User: Which surface does this antibody Fv cover on its target, an HTH cro/C1-type domain-containing protein from Candidatus Peregrinibacteria?

Target: MGILVKKVAKNLKELRKQRGITQEEAADLCEMEYKQYQRYESNTLKDMRLSSIEKLAKGFGIEPSDLFAA

Starting design: VH: QVQLQESGPGLVKPSETLSLTCTVSGGSENIRGVSWIRQPPGKGLEWIGYIRRSGRAFYNPSLKSRVTISVDTAKNQFSLNLNSVTAADTAVYYCARDYLLKSKDGARSDVLDVWGQGTPVTVSS VL: DIVMTQSPLSLPVTPGEPASMSCRSSQSLLNILGTNQLDWYLQKPGQSPQLLIYLASERFSGVSDRFSGSGSGTNFTLKISRVEAEDVGVYYCMQGIELYRTFGPGTKVDIK

Expert: VL lies mainly along the helix carrying Gln18 and Arg19 and reaches Ile21 and Glu25. VH covers Asp28 to Glu31 and Lys58 to Glu63. Numbering runs sequentially along each chain. All structures and binding changes here come from computer predictions, not laboratory measurements. Each trial is compared with the reference, the best design so far.

User: VL Tyr100 rests against target Ile21 and hydrogen-bonds to Glu25. What does Y100D do?

Expert: It is predicted to weaken binding, so the starting design remains the reference. Aspartate makes no lasting contact. It probably lacks the bulk to cover Ile21, and its negative charge is a poor match for Glu25.

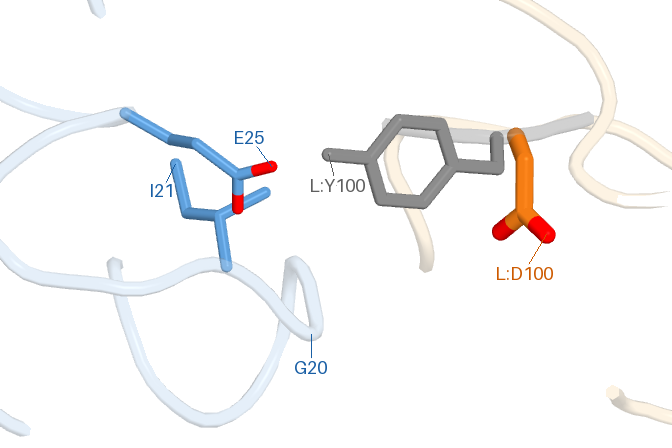
VL Y100D near Gly20, Ile21 and Glu25, with the old side chain gray, the new one orange and target residues blue. These views use one predicted model apiece and draw its polar contacts as dashes; the text counts only contacts that most of the models share.

User: VH Asp110 forms a salt bridge with target Arg19. How does D110E fare?

Expert: This variant is a better predicted binder and becomes the reference. Glutamate keeps the bridge, and its extra methylene may let it reach Arg19 more comfortably.

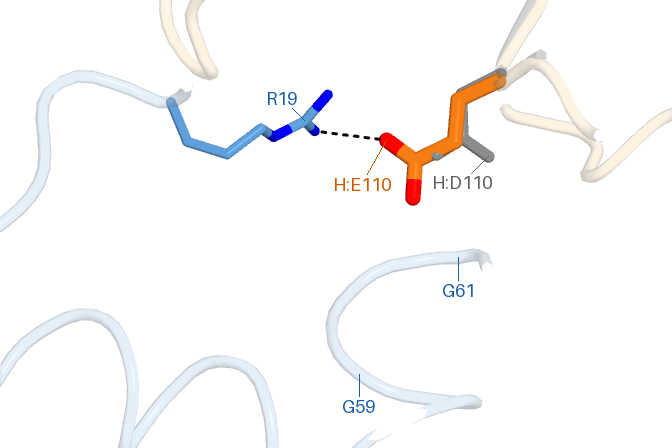
VH D110E with target Arg19, Gly59 and Gly61.

User: What about VH F58L, where the ring lies against target Asp28 and Leu29?

Expert: Predicted binding weakens, and the mutation is dropped. Leucine only grazes Glu25. VL Leu99 gains contact with Arg19, while VH Arg32 loses its hydrogen bond to the target's Lys58 backbone. The smaller side chain seems unable to cover the patch as a flat ring does.

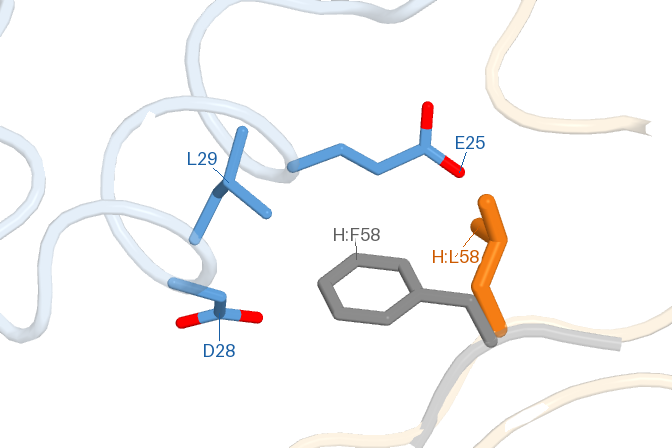
VH F58L with target Glu25, Asp28 and Leu29.

User: VH Ile31 has no consistent contact with the target. Does I31T matter?

Expert: Predicted binding is about the same, so the reference stays. Threonine also remains clear of the target, which probably explains the tolerance.

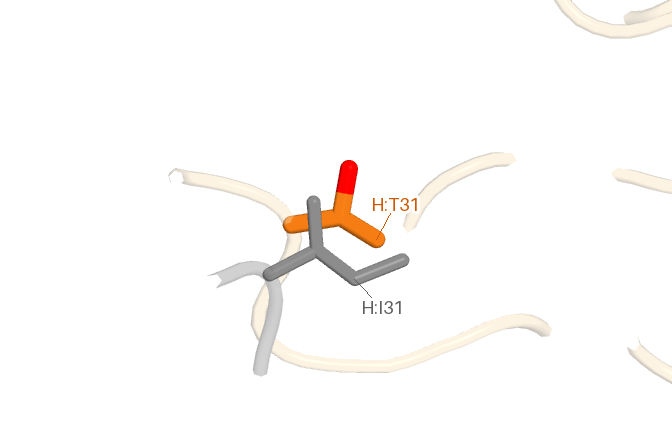
VH I31T, with no target residue close enough to draw.

User: VH Arg56 forms a salt bridge with target Asp28. VL Ile32 touches Glu14, Leu15 and Gln18, and its backbone hydrogen-bonds to Gln18. What happens with VH R56N plus VL I32P?

Expert: The pair gives a far poorer predicted binder and is discarded. The model cannot place it reliably on the target. Asparagine removes a positive charge, while proline restricts the backbone and lacks an amide hydrogen. Either or both could be responsible.

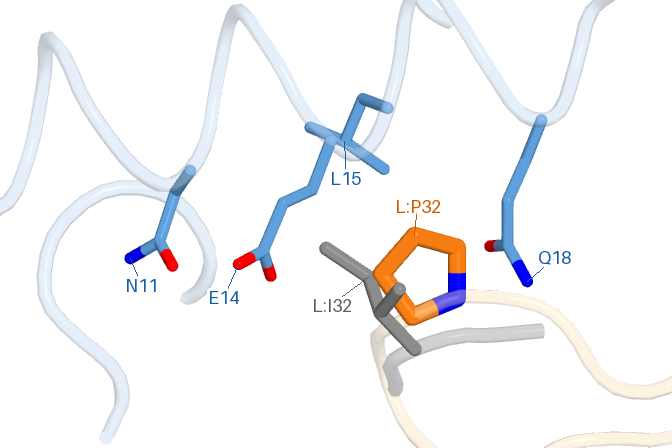
VL I32P laid onto the earlier design's pose, with target Asn11, Glu14, Leu15 and Gln18.

User: And VH F58I with VL G96S? The phenylalanine covers target Asp28 and Leu29, and the glycine backbone hydrogen-bonds to Arg19.

Expert: Together they are predicted to weaken binding greatly, and neither is kept. Isoleucine only brushes Glu25, and serine hardly reaches Arg19. VH Arg32 loses its bond too, though VH Arg52 gains packing on Gly59 and VH Lys64 pairs with Glu25. Losing the ring may hurt, and the VL loop may need glycine's flexibility, but this trial cannot separate the two.

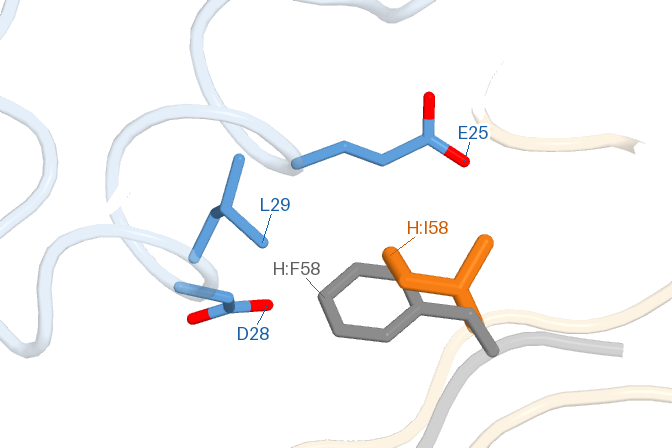
VH F58I with target Glu25, Asp28 and Leu29.

User: VH Arg52 leans on target Leu29 and hydrogen-bonds to the backbones of Leu29 and Gly59. What comes of R52S?

Expert: Predicted binding is essentially unchanged, and the reference stands. Serine makes no regular contact, and the VH Arg32 bond disappears as well. The contacts do not explain why these losses are tolerated.

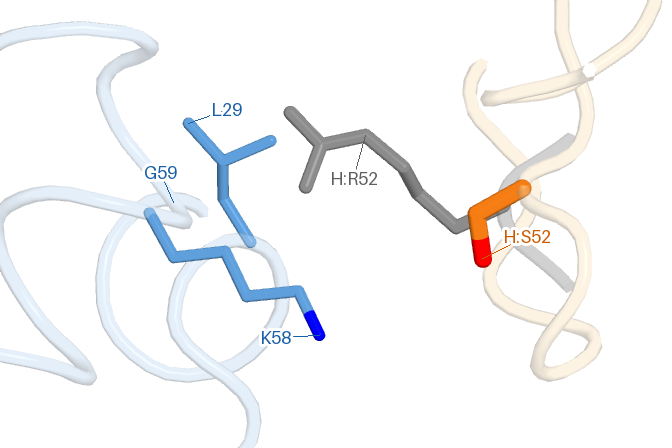
VH R52S with target Leu29, Lys58 and Gly59.

User: VH Leu100 sits against target Gly61. How does L100R compare?

Expert: It is a poorer predicted binder, so leucine stays. Arginine still touches Gly61 and hydrogen-bonds to the Lys58 backbone, while VH Arg32 loses its own bond there. The two positive side chains may compete for one spot.

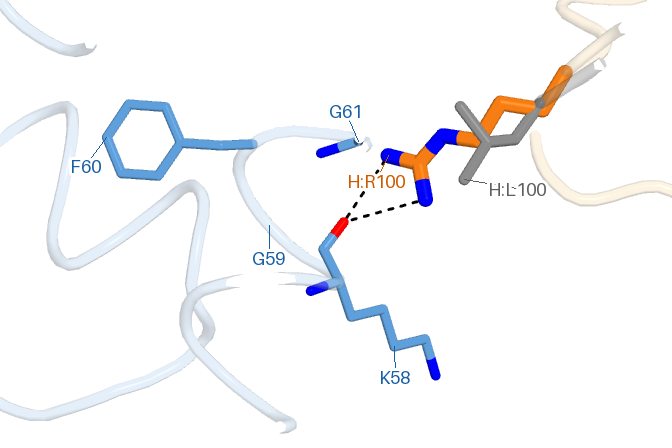
VH L100R with target Lys58, Gly59, Phe60 and Gly61.

User: What if VH Arg32 itself, with that bond to the target's Lys58 backbone, changes through R32L?

Expert: This is predicted to weaken binding and is set aside. Leucine finds no stable contact. Its side chain cannot donate a hydrogen bond, which may contribute, although R52S loses the same bond without a predicted cost.

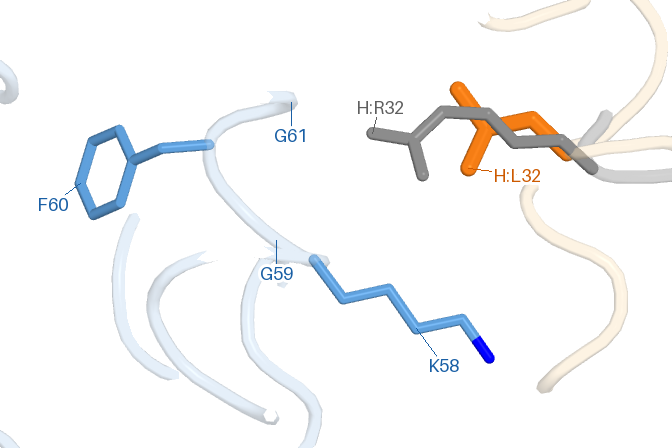
VH R32L with target Lys58, Gly59, Phe60 and Gly61.

User: VH Arg52 contacts target Leu29 and Gly59, whereas VL Ile97 only skims Gln18 and Arg19. What do VH R52Y and VL I97L do together?

Expert: They make a poorer predicted binder, leaving the reference as it is. Tyrosine gives up arginine's backbone bonds to lie against Glu31 and hydrogen-bond to it, while leucine settles on Gln18. VH Phe58 also gains Glu25, and VL Ile32 gains Asn11. Added contacts evidently do not guarantee a better prediction.

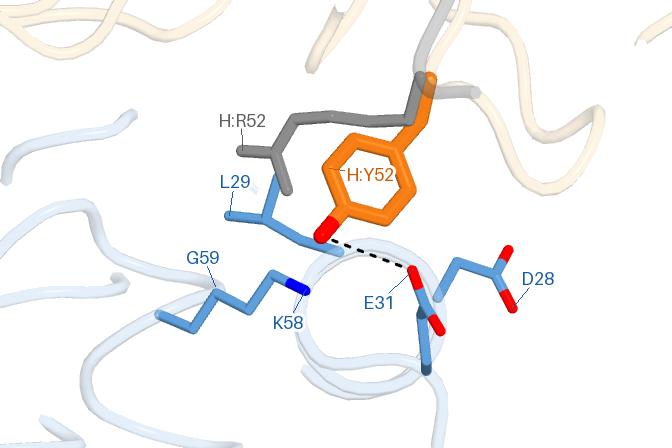
VH R52Y with target Asp28, Leu29, Glu31, Lys58 and Gly59.

User: And VL I97L alone, replacing that marginal contact with target Gln18 and Arg19?

Expert: It is predicted to strengthen binding and joins the reference. Leucine again packs against Gln18, and VL Ile32 reaches Asn11. Branching farther from the backbone may suit this helix surface. The result points to R52Y as the liability in the pair, perhaps through the ring's bulk, since small serine is tolerated there.

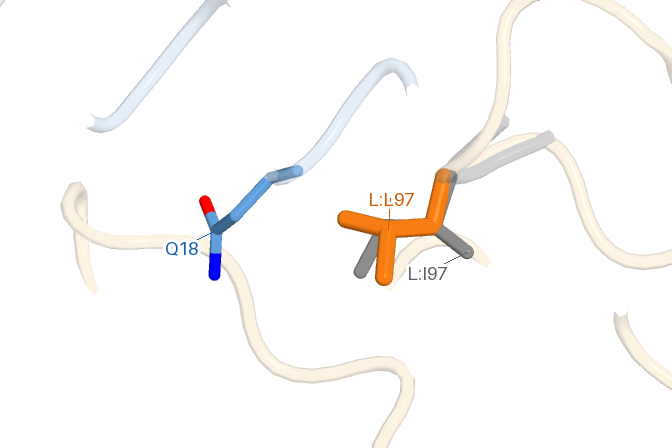
VL I97L with target Gln18.

User: VH Arg56 touches target Asp28 and Glu31, forming a salt bridge with the former, and VL Asn31 scarcely meets Gln18. How about VH R56K with VL N31Q?

Expert: The result is a better predicted binder, and both mutations are carried forward. Lysine keeps the Asp28 bridge but leaves Glu31, and VH Ser54 loses its hydrogen bond to Glu31. The new glutamine and VL Leu33 both pack against Leu15. Better coverage of that hydrophobic residue is a plausible reason, though neither mutation is tested alone.

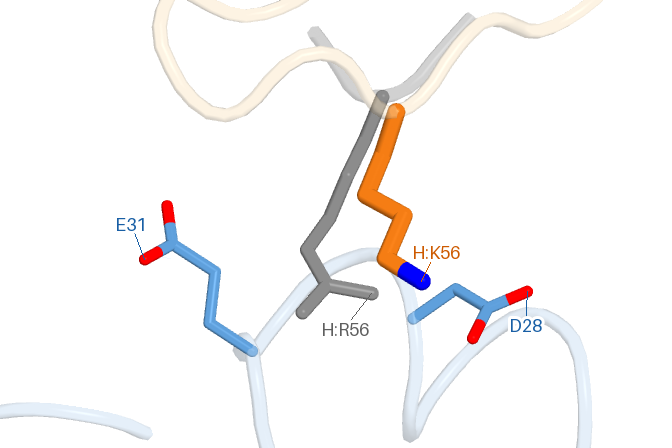
VH R56K with target Asp28 and Glu31.

User: What about VH R32Q with VL L97G, changing the residues that contact the target's Lys58 backbone and Gln18?

Expert: Predicted binding is much weaker, so both are rejected. No dependable bound arrangement emerges. Glutamine is shorter than arginine and neutral, while glycine removes the side chain covering Gln18. Disturbing both chains at once may be too much, but their shares are unknown.

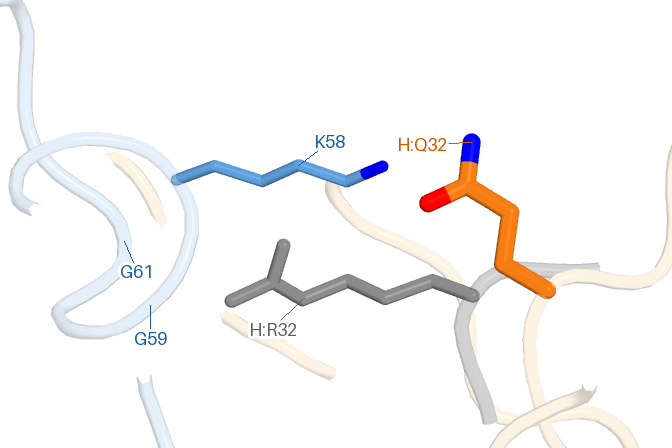
VH R32Q with target Lys58, Gly59 and Gly61.

User: In the current reference, VH Lys102 is only just in contact with target Glu63. What does K102R change?

Expert: Predicted binding stays about level, and lysine remains. Arginine forms a salt bridge with Glu63, while VL Ile32 loses Asn11. Since VH Arg108 already pairs with Glu63, another partner may add little.

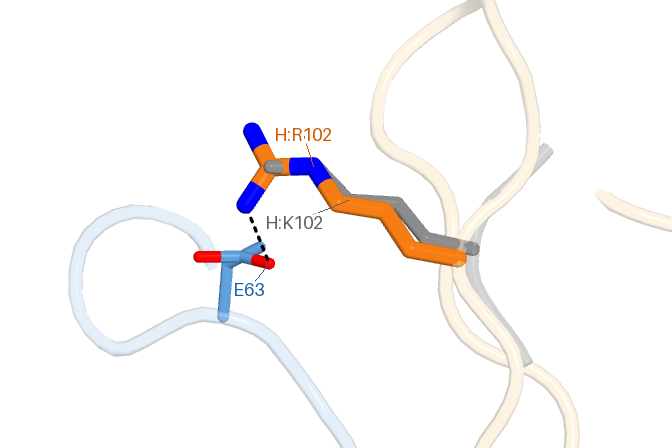
VH K102R with target Glu63.

User: VH R32K keeps the charge of the arginine that bonds to the target's Lys58 backbone. How does it do?

Expert: It is a poorer predicted binder and is not adopted. Lysine holds no steady contact, although VH Arg108 gains packing on Gly61. Given the leucine result too, this site appears to favor arginine's reach and broad hydrogen-bonding tip over charge alone.

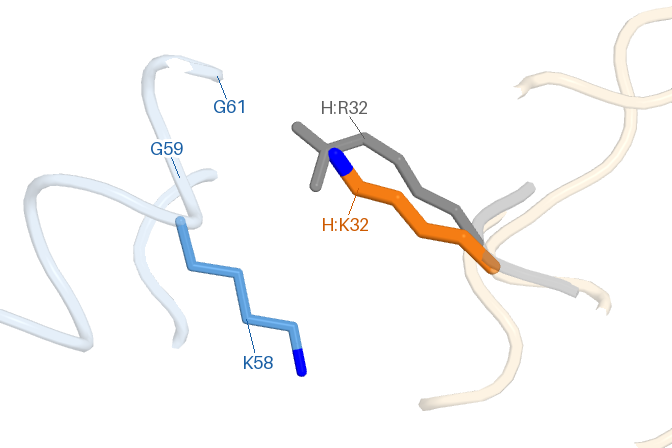
VH R32K with target Lys58, Gly59 and Gly61.

User: VH Arg52 bonds to the target's Leu29 and Gly59 backbones, and VH Phe58 covers Asp28 and Leu29. What follows from R52K plus F58D?

Expert: The combination is predicted to weaken binding sharply, and the reference holds. Lysine keeps only the Leu29 bond, and aspartate barely meets Leu29. VH Ser54 trades packing on Glu31 for a hydrogen bond, and VL Leu33 loses Leu15. Replacing the ring with a negative charge near Asp28 is a likely cause, though R52K may contribute.

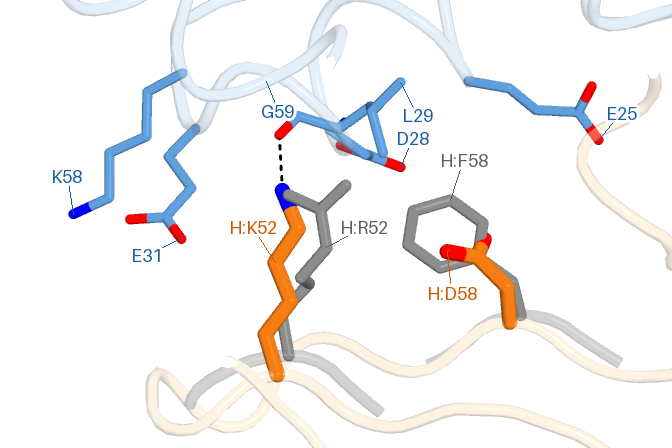
VH R52K and F58D with target Glu25, Asp28, Leu29, Glu31, Lys58 and Gly59.

User: VH Glu110 has its salt bridge with target Arg19. What does reverting it through E110D do?

Expert: Predicted binding hardly changes, so glutamate stays. Aspartate only grazes Arg19 and Gly61. VL Ile32 loses Asn11 and VL Leu33 loses Leu15, while VH Ser54 regains its Glu31 hydrogen bond. The contacts do not account for this tolerance, and glutamate's earlier advantage may depend on the surrounding sequence.

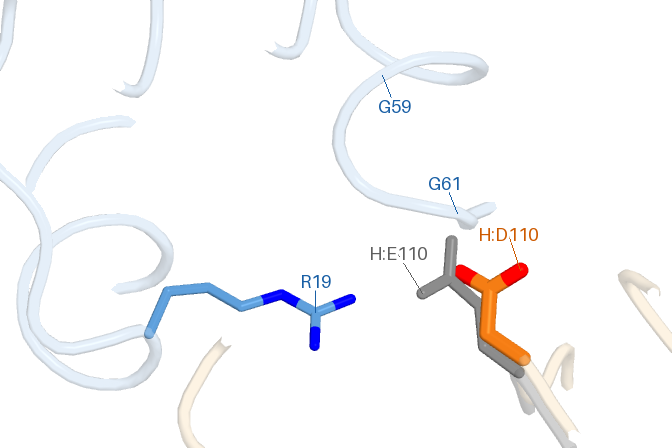
VH E110D with target Arg19, Gly59 and Gly61.

User: Which design comes out best overall?

Expert: The one carrying VH R56K and D110E with VL N31Q and I97L. It is a far better predicted binder than the start, with a confidently modelled interface.

Final design: VH: QVQLQESGPGLVKPSETLSLTCTVSGGSENIRGVSWIRQPPGKGLEWIGYIRRSGKAFYNPSLKSRVTISVDTAKNQFSLNLNSVTAADTAVYYCARDYLLKSKDGARSEVLDVWGQGTPVTVSS VL: DIVMTQSPLSLPVTPGEPASMSCRSSQSLLQILGTNQLDWYLQKPGQSPQLLIYLASERFSGVSDRFSGSGSGTNFTLKISRVEAEDVGVYYCMQGLELYRTFGPGTKVDIK

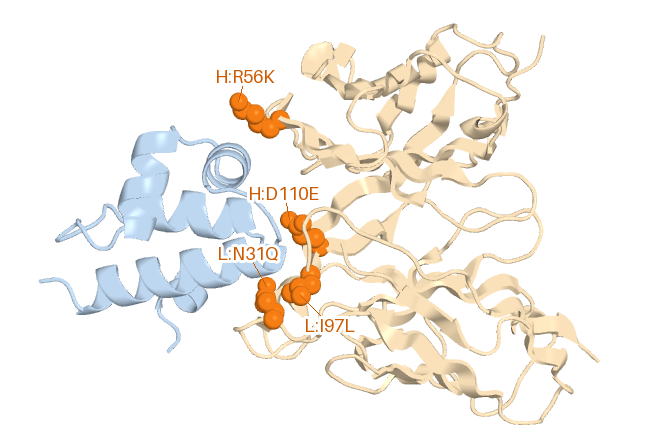
The final complex, with the target pale blue, the binder pale orange and side chains that differ from the start as orange spheres.

User: What does this target want from a binder?

Expert: The predictions favor close packing along the Leu15 to Arg19 helix, with leucine at VL 97 against Gln18 and tyrosine at VL 100 spanning Ile21 and Glu25. The best design also covers Leu15 with VL Gln31, Ile32 and Leu33, and keeps backbone hydrogen bonds from VL Gly96 and Leu99 to Arg19, though these positions are not tested singly.

In VH, they favor phenylalanine at 58 over Asp28 and Leu29, arginine at 32 for the Lys58 backbone, and leucine at 100 against Gly61. Opposite charges surround these contacts, with VH Lys56 facing Asp28, Arg108 facing Glu63, and an acidic residue at 110 near Arg19. VH 31 tolerates threonine, 52 serine and 102 arginine.

The predictions argue against aspartate at VL 100, replacing VH Phe58 or Arg32, arginine at VH 100, and tyrosine at VH 52. VL I32P, G96S and L97G and VH R56N also warrant caution, although each appears only within a pair predicted to bind far more weakly.